# Fitting an antibody to a charged helical surface

Charged side chains are comfortable in water, so a binder that buries them must offer partners in return. That is the problem at this site on an HTH cro/C1-type domain-containing protein, where acids and bases lie among a few hydrophobic residues.

Target sequence: MKNNIHEQRKQMKLSQAELADLTQVTRQTINAIENNKYDPSLDLAFSIAHILKTPIEKLFIWEEPQND

Starting antibody Fv: VH: QVQLVQSGAEVKKPGSSVKVSCKASGGDSTILNVHWVRQAPGQGLEWMGIITISSQYAYYNQRFKGRVTITADESTSTAYMELSSLRSEDTAVYYCARIAAGEDADDDENVWGQGTLVTVSS VL: DIVMTQTPLSLSVTPGQPASISCRSSQSLLDNDGTNYLHWYLQKPGQSPQLLIYEASNRASGVPDRFSGSGSGTDFTLKISRVEAEDVGVYYCMQEFQSPKTFGQGTKLEIK

Predicted structure:
Amino acid sequence: MKNNIHEQRKQMKLSQAELADLTQVTRQTINAIENNKYDPSLDLAFSIAHILKTPIEKLFIWEEPQND
Amino acid sequence: QVQLVQSGAEVKKPGSSVKVSCKASGGDSTILNVHWVRQAPGQGLEWMGIITISSQYAYYNQRFKGRVTITADESTSTAYMELSSLRSEDTAVYYCARIAAGEDADDDENVWGQGTLVTVSS
Amino acid sequence: DIVMTQTPLSLSVTPGQPASISCRSSQSLLDNDGTNYLHWYLQKPGQSPQLLIYEASNRASGVPDRFSGSGSGTDFTLKISRVEAEDVGVYYCMQEFQSPKTFGQGTKLEIK
């Protein structure tokens, strides 16, 4: 799922490791989510949105699946 | 330019608490994270925790969990670190700092306060 | 916790000579994106620490090009091509790979 985590955490001057600490996951988890390699749990998604002070619907971008 | 100005030196007795302040000024100080790092005399640096001033969320080095409380007042752009149950080994200079993240590091984002000496003596 | 080990702990250098400081981590600091989360700081006498090198090899703003960082994974090196009097102080490596952030024990650089 596309997201704006990189942009939003940079505005708050947070590293991936710092965001991971604040959301109580590993830095590798934050990196995977940021790079669209792993979808967060709903609980984690809300935690990230709260820490970044960004509404969840602005932070995560849903796109309809494309047909072949 | 962002500056971090800390409260003055303190002398404390074992078993008491100390609260050190760190005021950010200049730049966009309303959206800052602040780290706390300490340095015992003649020793190295030890990371204590982080707070985001705007969200009030803090994370602590587990070595200090239960004794350290990091808080912030967004209206004054001030972070606080309180260490309780003081012992002689807590004698150190306590720094607040903005530690820049990765490739976005620049002079404005990598700033340390002047340090606050806390002396714990019986 | 990731243990950071610096060698040497003390270094005495004639002005104009090169200096080299090693930092070794107890586990890899190399991430899947190719980034090494290792930084170098200098604490000059009576001052707060200041950033020299971030992500193993990038010089921070205003840092002279005689400072360079190299290495990857668990082994990192800070080099000063020609030491000057203003370079005295204690050099620290720090890892930002995982919490808690940890520092090496420091390398004191002195002028002979």

The structures and binding outcomes here all come from computation, not measurement. Binder residues are marked VH or VL, and numbering is sequential along each chain. Each candidate is made from, and compared with, the best so far: the working design.

## The first loops of VH and VL

Introduced into the working design, VH Leu32→Gly produces a predicted loss in binding. The leucine, in CDR-H1, has no steady target contact, and the variant cannot be placed confidently. Glycine may loosen the loop that holds VH Asn33 against the target backbone.

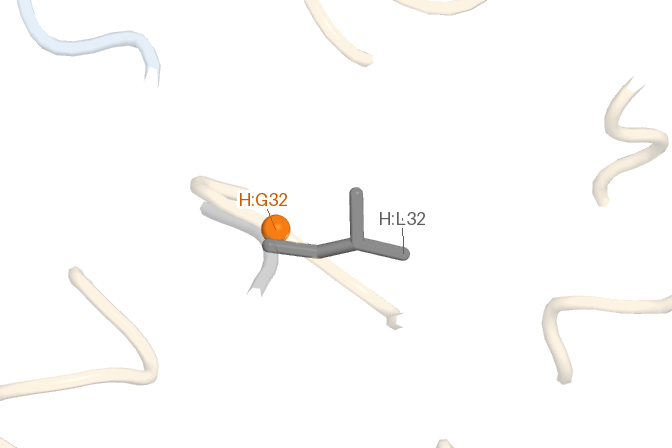
VH Leu32→Gly laid onto the earlier pose, old side chain gray and new orange, with no target residue (blue in other close-ups) near enough to draw. These views use one predicted model apiece and draw its polar contacts as dashes; the description keeps to bonds found in a majority of the models.

VL Asp31→Leu likely makes a looser binder, the prediction says. The aspartate in CDR-L1 forms a salt bridge with target Arg27, which leucine cannot do. No reliable pose emerges, but losing that charge pair is a plausible cause.

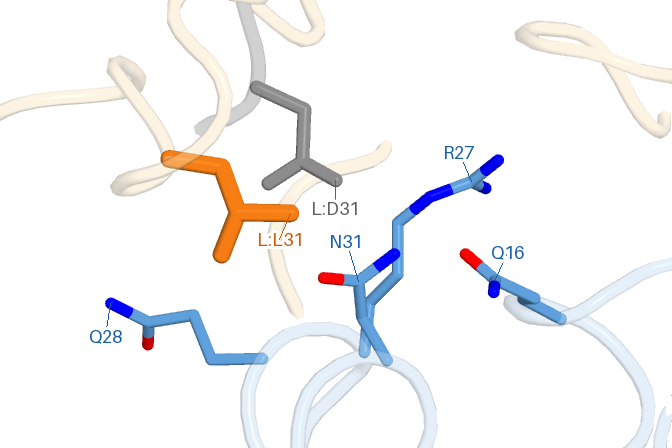
VL Asp31→Leu beside target Gln16, Arg27, Gln28 and Asn31.

## CDR-H2 and the third loops

Next is VH Tyr57→Thr, and the predicted call is enhanced binding. In CDR-H2, tyrosine rests against target His50 and Ile51, while threonine meets Leu22 and Ile51, perhaps fitting this hydrophobic patch more closely. VH Asp106 gains a salt bridge to target Lys13, and VL Lys101 loses its bridge to target Glu18. The mutation is kept.

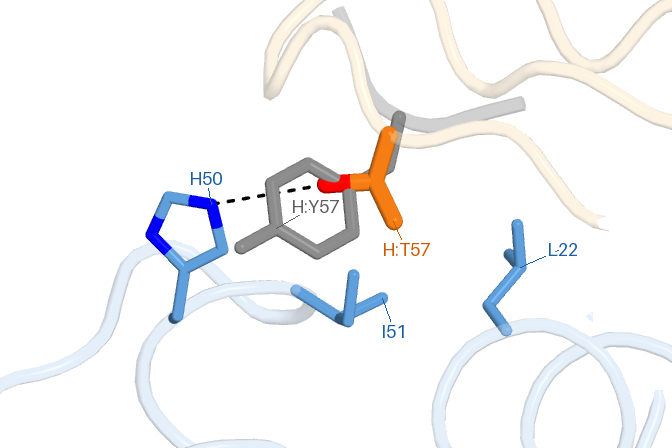
VH Tyr57→Thr with target Leu22, His50 and Ile51.

All told, the VH Ala101→Asp variant is predicted to bind more weakly. Either residue only grazes target Ser15. The added charge may unsettle an already acidic CDR-H3: VH Asp106 loses its bridge to target Lys13, although VH Ser54 gains a backbone hydrogen bond to target Lys53.

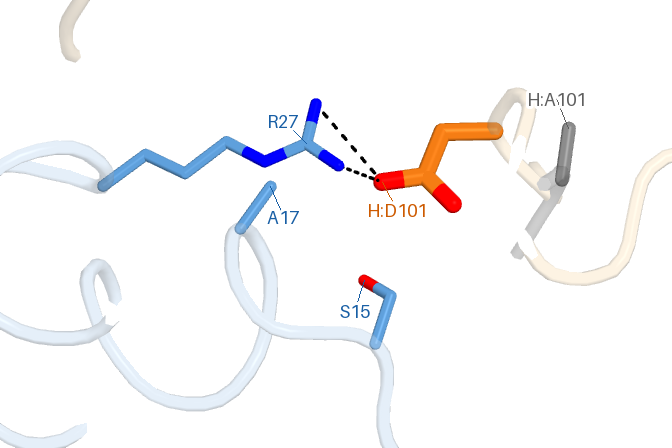
VH Ala101→Asp near target Ser15, Ala17 and Arg27.

Placed in the working design, VL Ser99→Arg brings a computed loss in binding. The CDR-L3 serine hydrogen-bonds to target Asp21. Arginine offers a complementary charge, yet yields no dependable pose, suggesting it is too large here.

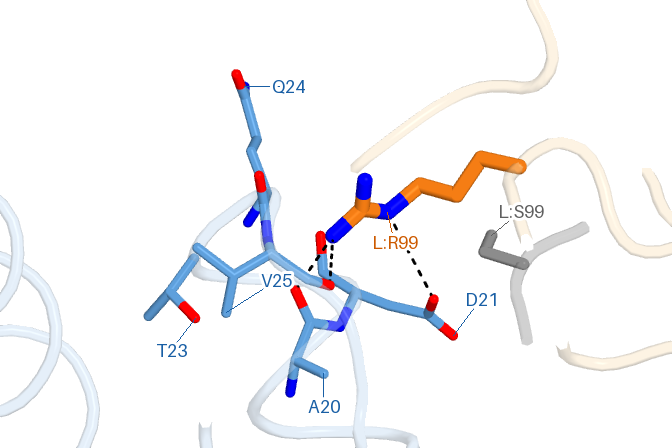
VL Ser99→Arg near target Asp21, Gln24 and their neighbors.

VH Ser55→Leu is expected to make a far looser binder. Serine sits against target His50, whereas the leucine variant has no convincing placement. This part of CDR-H2 may need a small or polar residue.

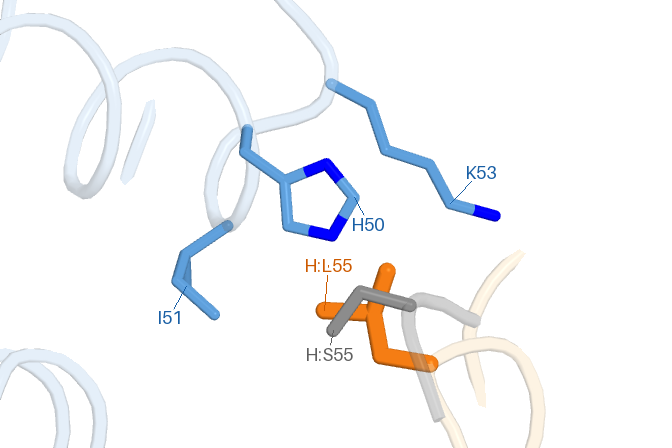
VH Ser55→Leu with target His50, Ile51 and Lys53.

## Around target Ser15, Glu18 and Leu22

For VL Tyr37→Ala + VL Glu96→Asp, the predicted call is essentially unchanged binding. Alanine gives up tyrosine's packing against target Arg27, and the shorter acid drops the hydrogen bond to target Ser15. New contacts may compensate, including a restored bridge from VL Lys101 to target Glu18 and a hydrogen bond from VL Asn32 to target Asn31. The pair is not kept.

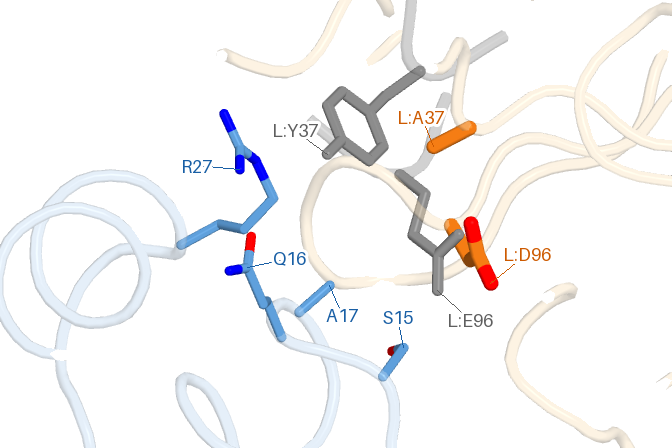
VL Tyr37→Ala + VL Glu96→Asp with target Ser15, Gln16, Ala17 and Arg27.

Overall, the VH Ile50→Tyr + VH Glu109→Gln variant is modelled as binding far more weakly. The isoleucine lies against target Glu18 and the glutamate against target Lys13, but the candidate has no trustworthy pose. Added bulk, lost charge or both could be responsible.

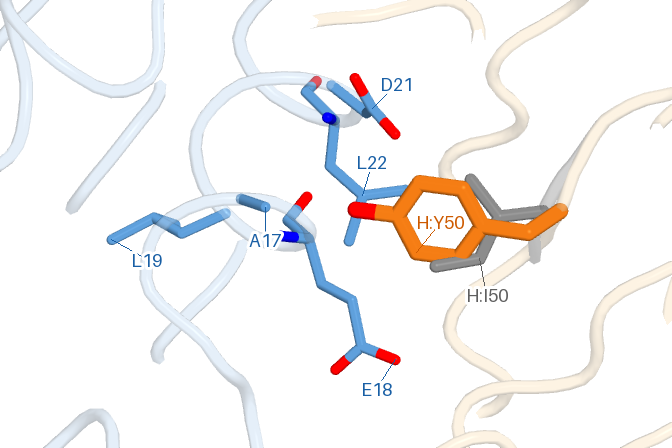
VH Ile50→Tyr laid onto the earlier pose, near target Glu18, Asp21 and Leu22.

Introducing VH His35→Asn + VH Asp107→Glu produces a predicted gain in binding. Asparagine retains histidine's hydrogen bond to target Glu18 without the packing, and neither acid at VH 107 contacts the target steadily. Hydrogen bonds appear from VH Glu103 to target His6 and from VL Asp33 to target Asn31. Neither mutation can be credited alone, and both carry forward.

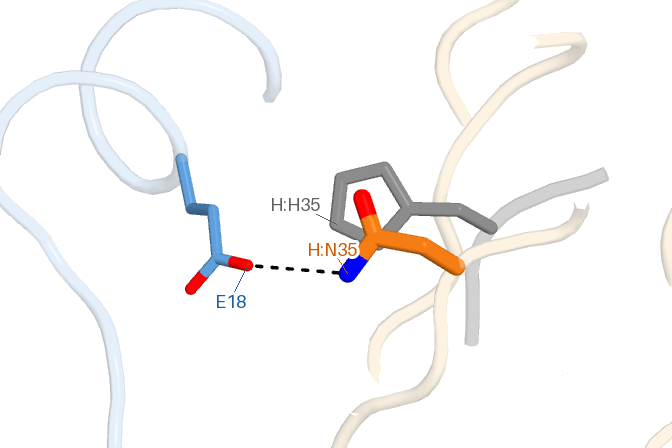
VH His35→Asn beside target Glu18.

VH Ala58→Thr likely makes a much looser binder, by prediction. Both residues merely brush target Leu22. Over in CDR-H3, VH Glu103 loses its bond to target His6 and VH Asp104 loses a salt bridge to target Arg9. The branched side chain may shift the fit, but local contacts do not explain so large a drop.

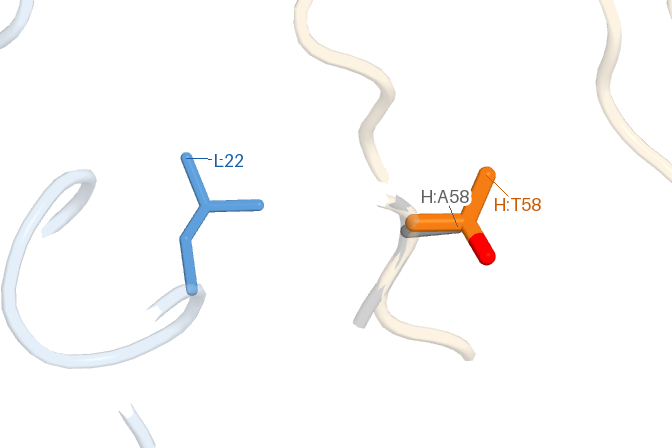
VH Ala58→Thr beside target Leu22.

## The light chain at target Arg27

With VL Phe97→Tyr, the predicted call is no real effect on binding. Both residues lean on target Gln28 and hydrogen-bond through their backbone to target Arg27 and Gln28. The hydroxyl seems to add nothing, and phenylalanine stays.

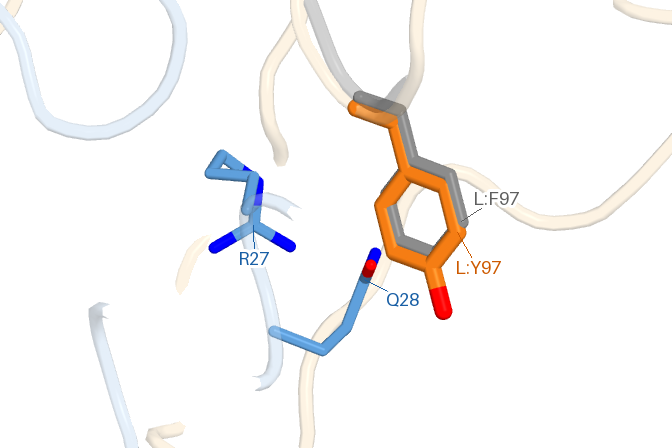
VL Phe97→Tyr with target Arg27 and Gln28.

On balance, the VL Asp31→His variant is computed to bind more weakly. Histidine hydrogen-bonds to target Gln16 and Arg27, but the salt bridge is gone, as are the bonds elsewhere to target His6 and Asn31. Together with the leucine result, this suggests that negative charge matters here.

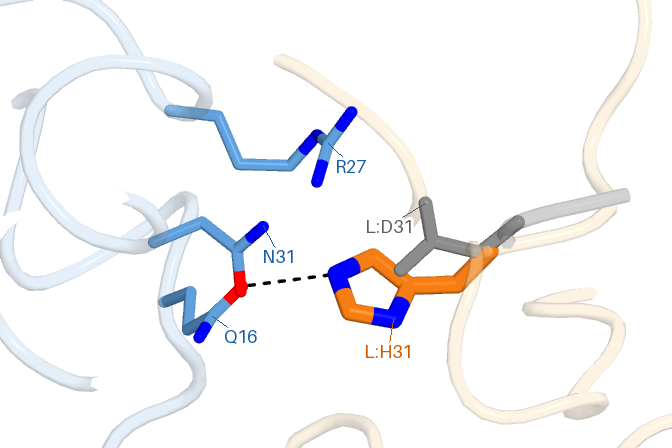
VL Asp31→His, the old binder laid onto the new pose, with target Gln16, Arg27 and Asn31.

In the working design, VL Phe97→Ile produces a predicted loss in binding. Phenylalanine's packing and backbone bonds give way to faint contact with target Arg27 and Gln28. Since tyrosine preserves those interactions, an aromatic ring probably helps position the backbone.

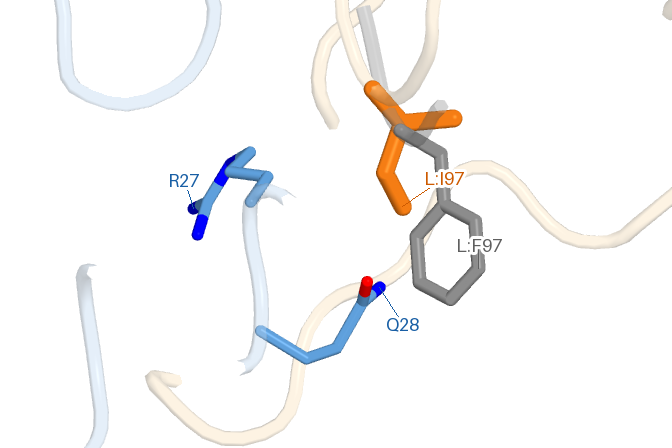
VL Phe97→Ile with target Arg27 and Gln28.

## The third loops at target Glu18

VH Ile99→Pro is expected to make a tighter binder. Both residues scarcely reach target Glu18, and VH Asp104 loses its bridges to target Arg9 and Lys10, so the contacts do not explain the gain. Proline may restrain the base of CDR-H3 in a useful shape. It joins the working design.

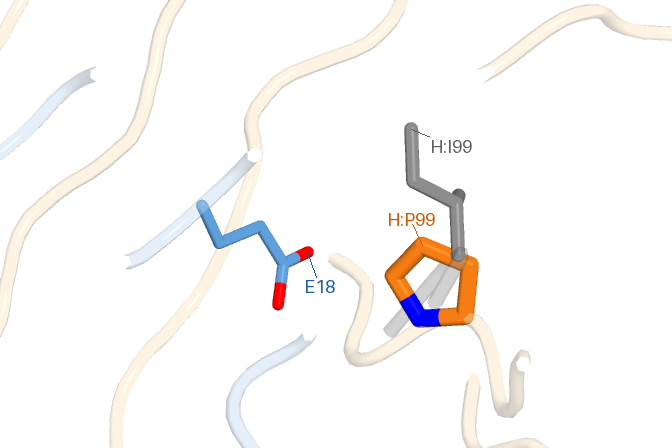
VH Ile99→Pro beside target Glu18.

For VL Tyr37→Ala + VL Lys101→Arg, the predicted call is sharply reduced binding. Tyrosine now hydrogen-bonds to target Gln16 and Arg27, and alanine forfeits those bonds. Arginine pairs with target Asp21 instead of lysine's partner, Glu18. VH Asn33 and VL Phe97 also lose hydrogen bonds to target Lys13 and Arg27, respectively. The same alanine is tolerated in the earlier pairing and background, so the blame cannot be assigned cleanly.

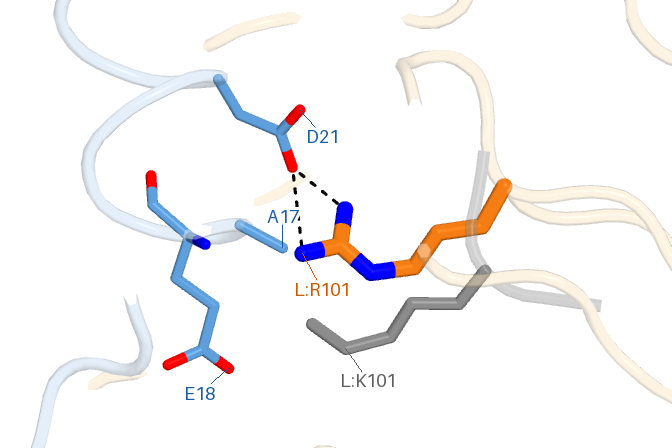
VL Lys101→Arg with target Ala17, Glu18 and Asp21.

## The whole interface

The best design carries VH His35→Asn + VH Tyr57→Thr + VH Ile99→Pro + VH Asp107→Glu. It is predicted to bind far better than the start, with moderate confidence in the modelled interface.

Final sequence: VH: QVQLVQSGAEVKKPGSSVKVSCKASGGDSTILNVNWVRQAPGQGLEWMGIITISSQTAYYNQRFKGRVTITADESTSTAYMELSSLRSEDTAVYYCARPAAGEDADEDENVWGQGTLVTVSS VL: DIVMTQTPLSLSVTPGQPASISCRSSQSLLDNDGTNYLHWYLQKPGQSPQLLIYEASNRASGVPDRFSGSGSGTDFTLKISRVEAEDVGVYYCMQEFQSPKTFGQGTKLEIK

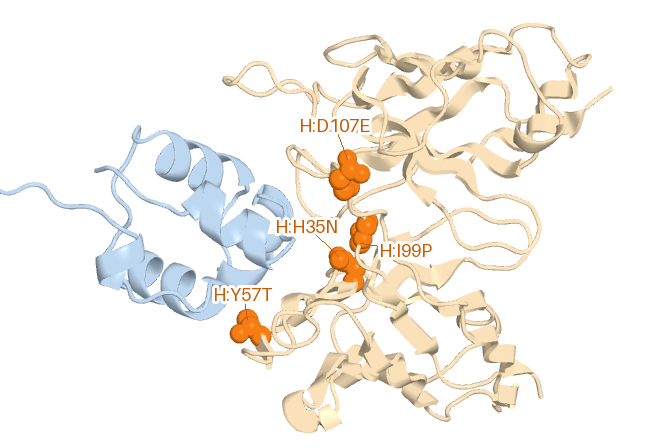
The final complex, target pale blue and binder pale orange, with mutated side chains as orange spheres.

The predictions favor closely matched partners for the target's charges. Target Arg27 takes an acid at VL 31, supported by tyrosine at VL 37 and an aromatic residue at VL 97. Target Glu18 takes asparagine at VH 35 and lysine at VL 101, and target Asp21 a small hydrogen-bonding residue at VL 99. VH Asn33 holds the target backbone, while VH Ile50, Thr52 and Thr57 cover target Leu22. Proline is preferred at VH 99, despite little contact.

They disfavor larger side chains at VH 55, VH 58 and VL 99, glycine at VH 32, an extra acid at VH 101, and removal of either the charge at VL 31 or the ring at VL 97.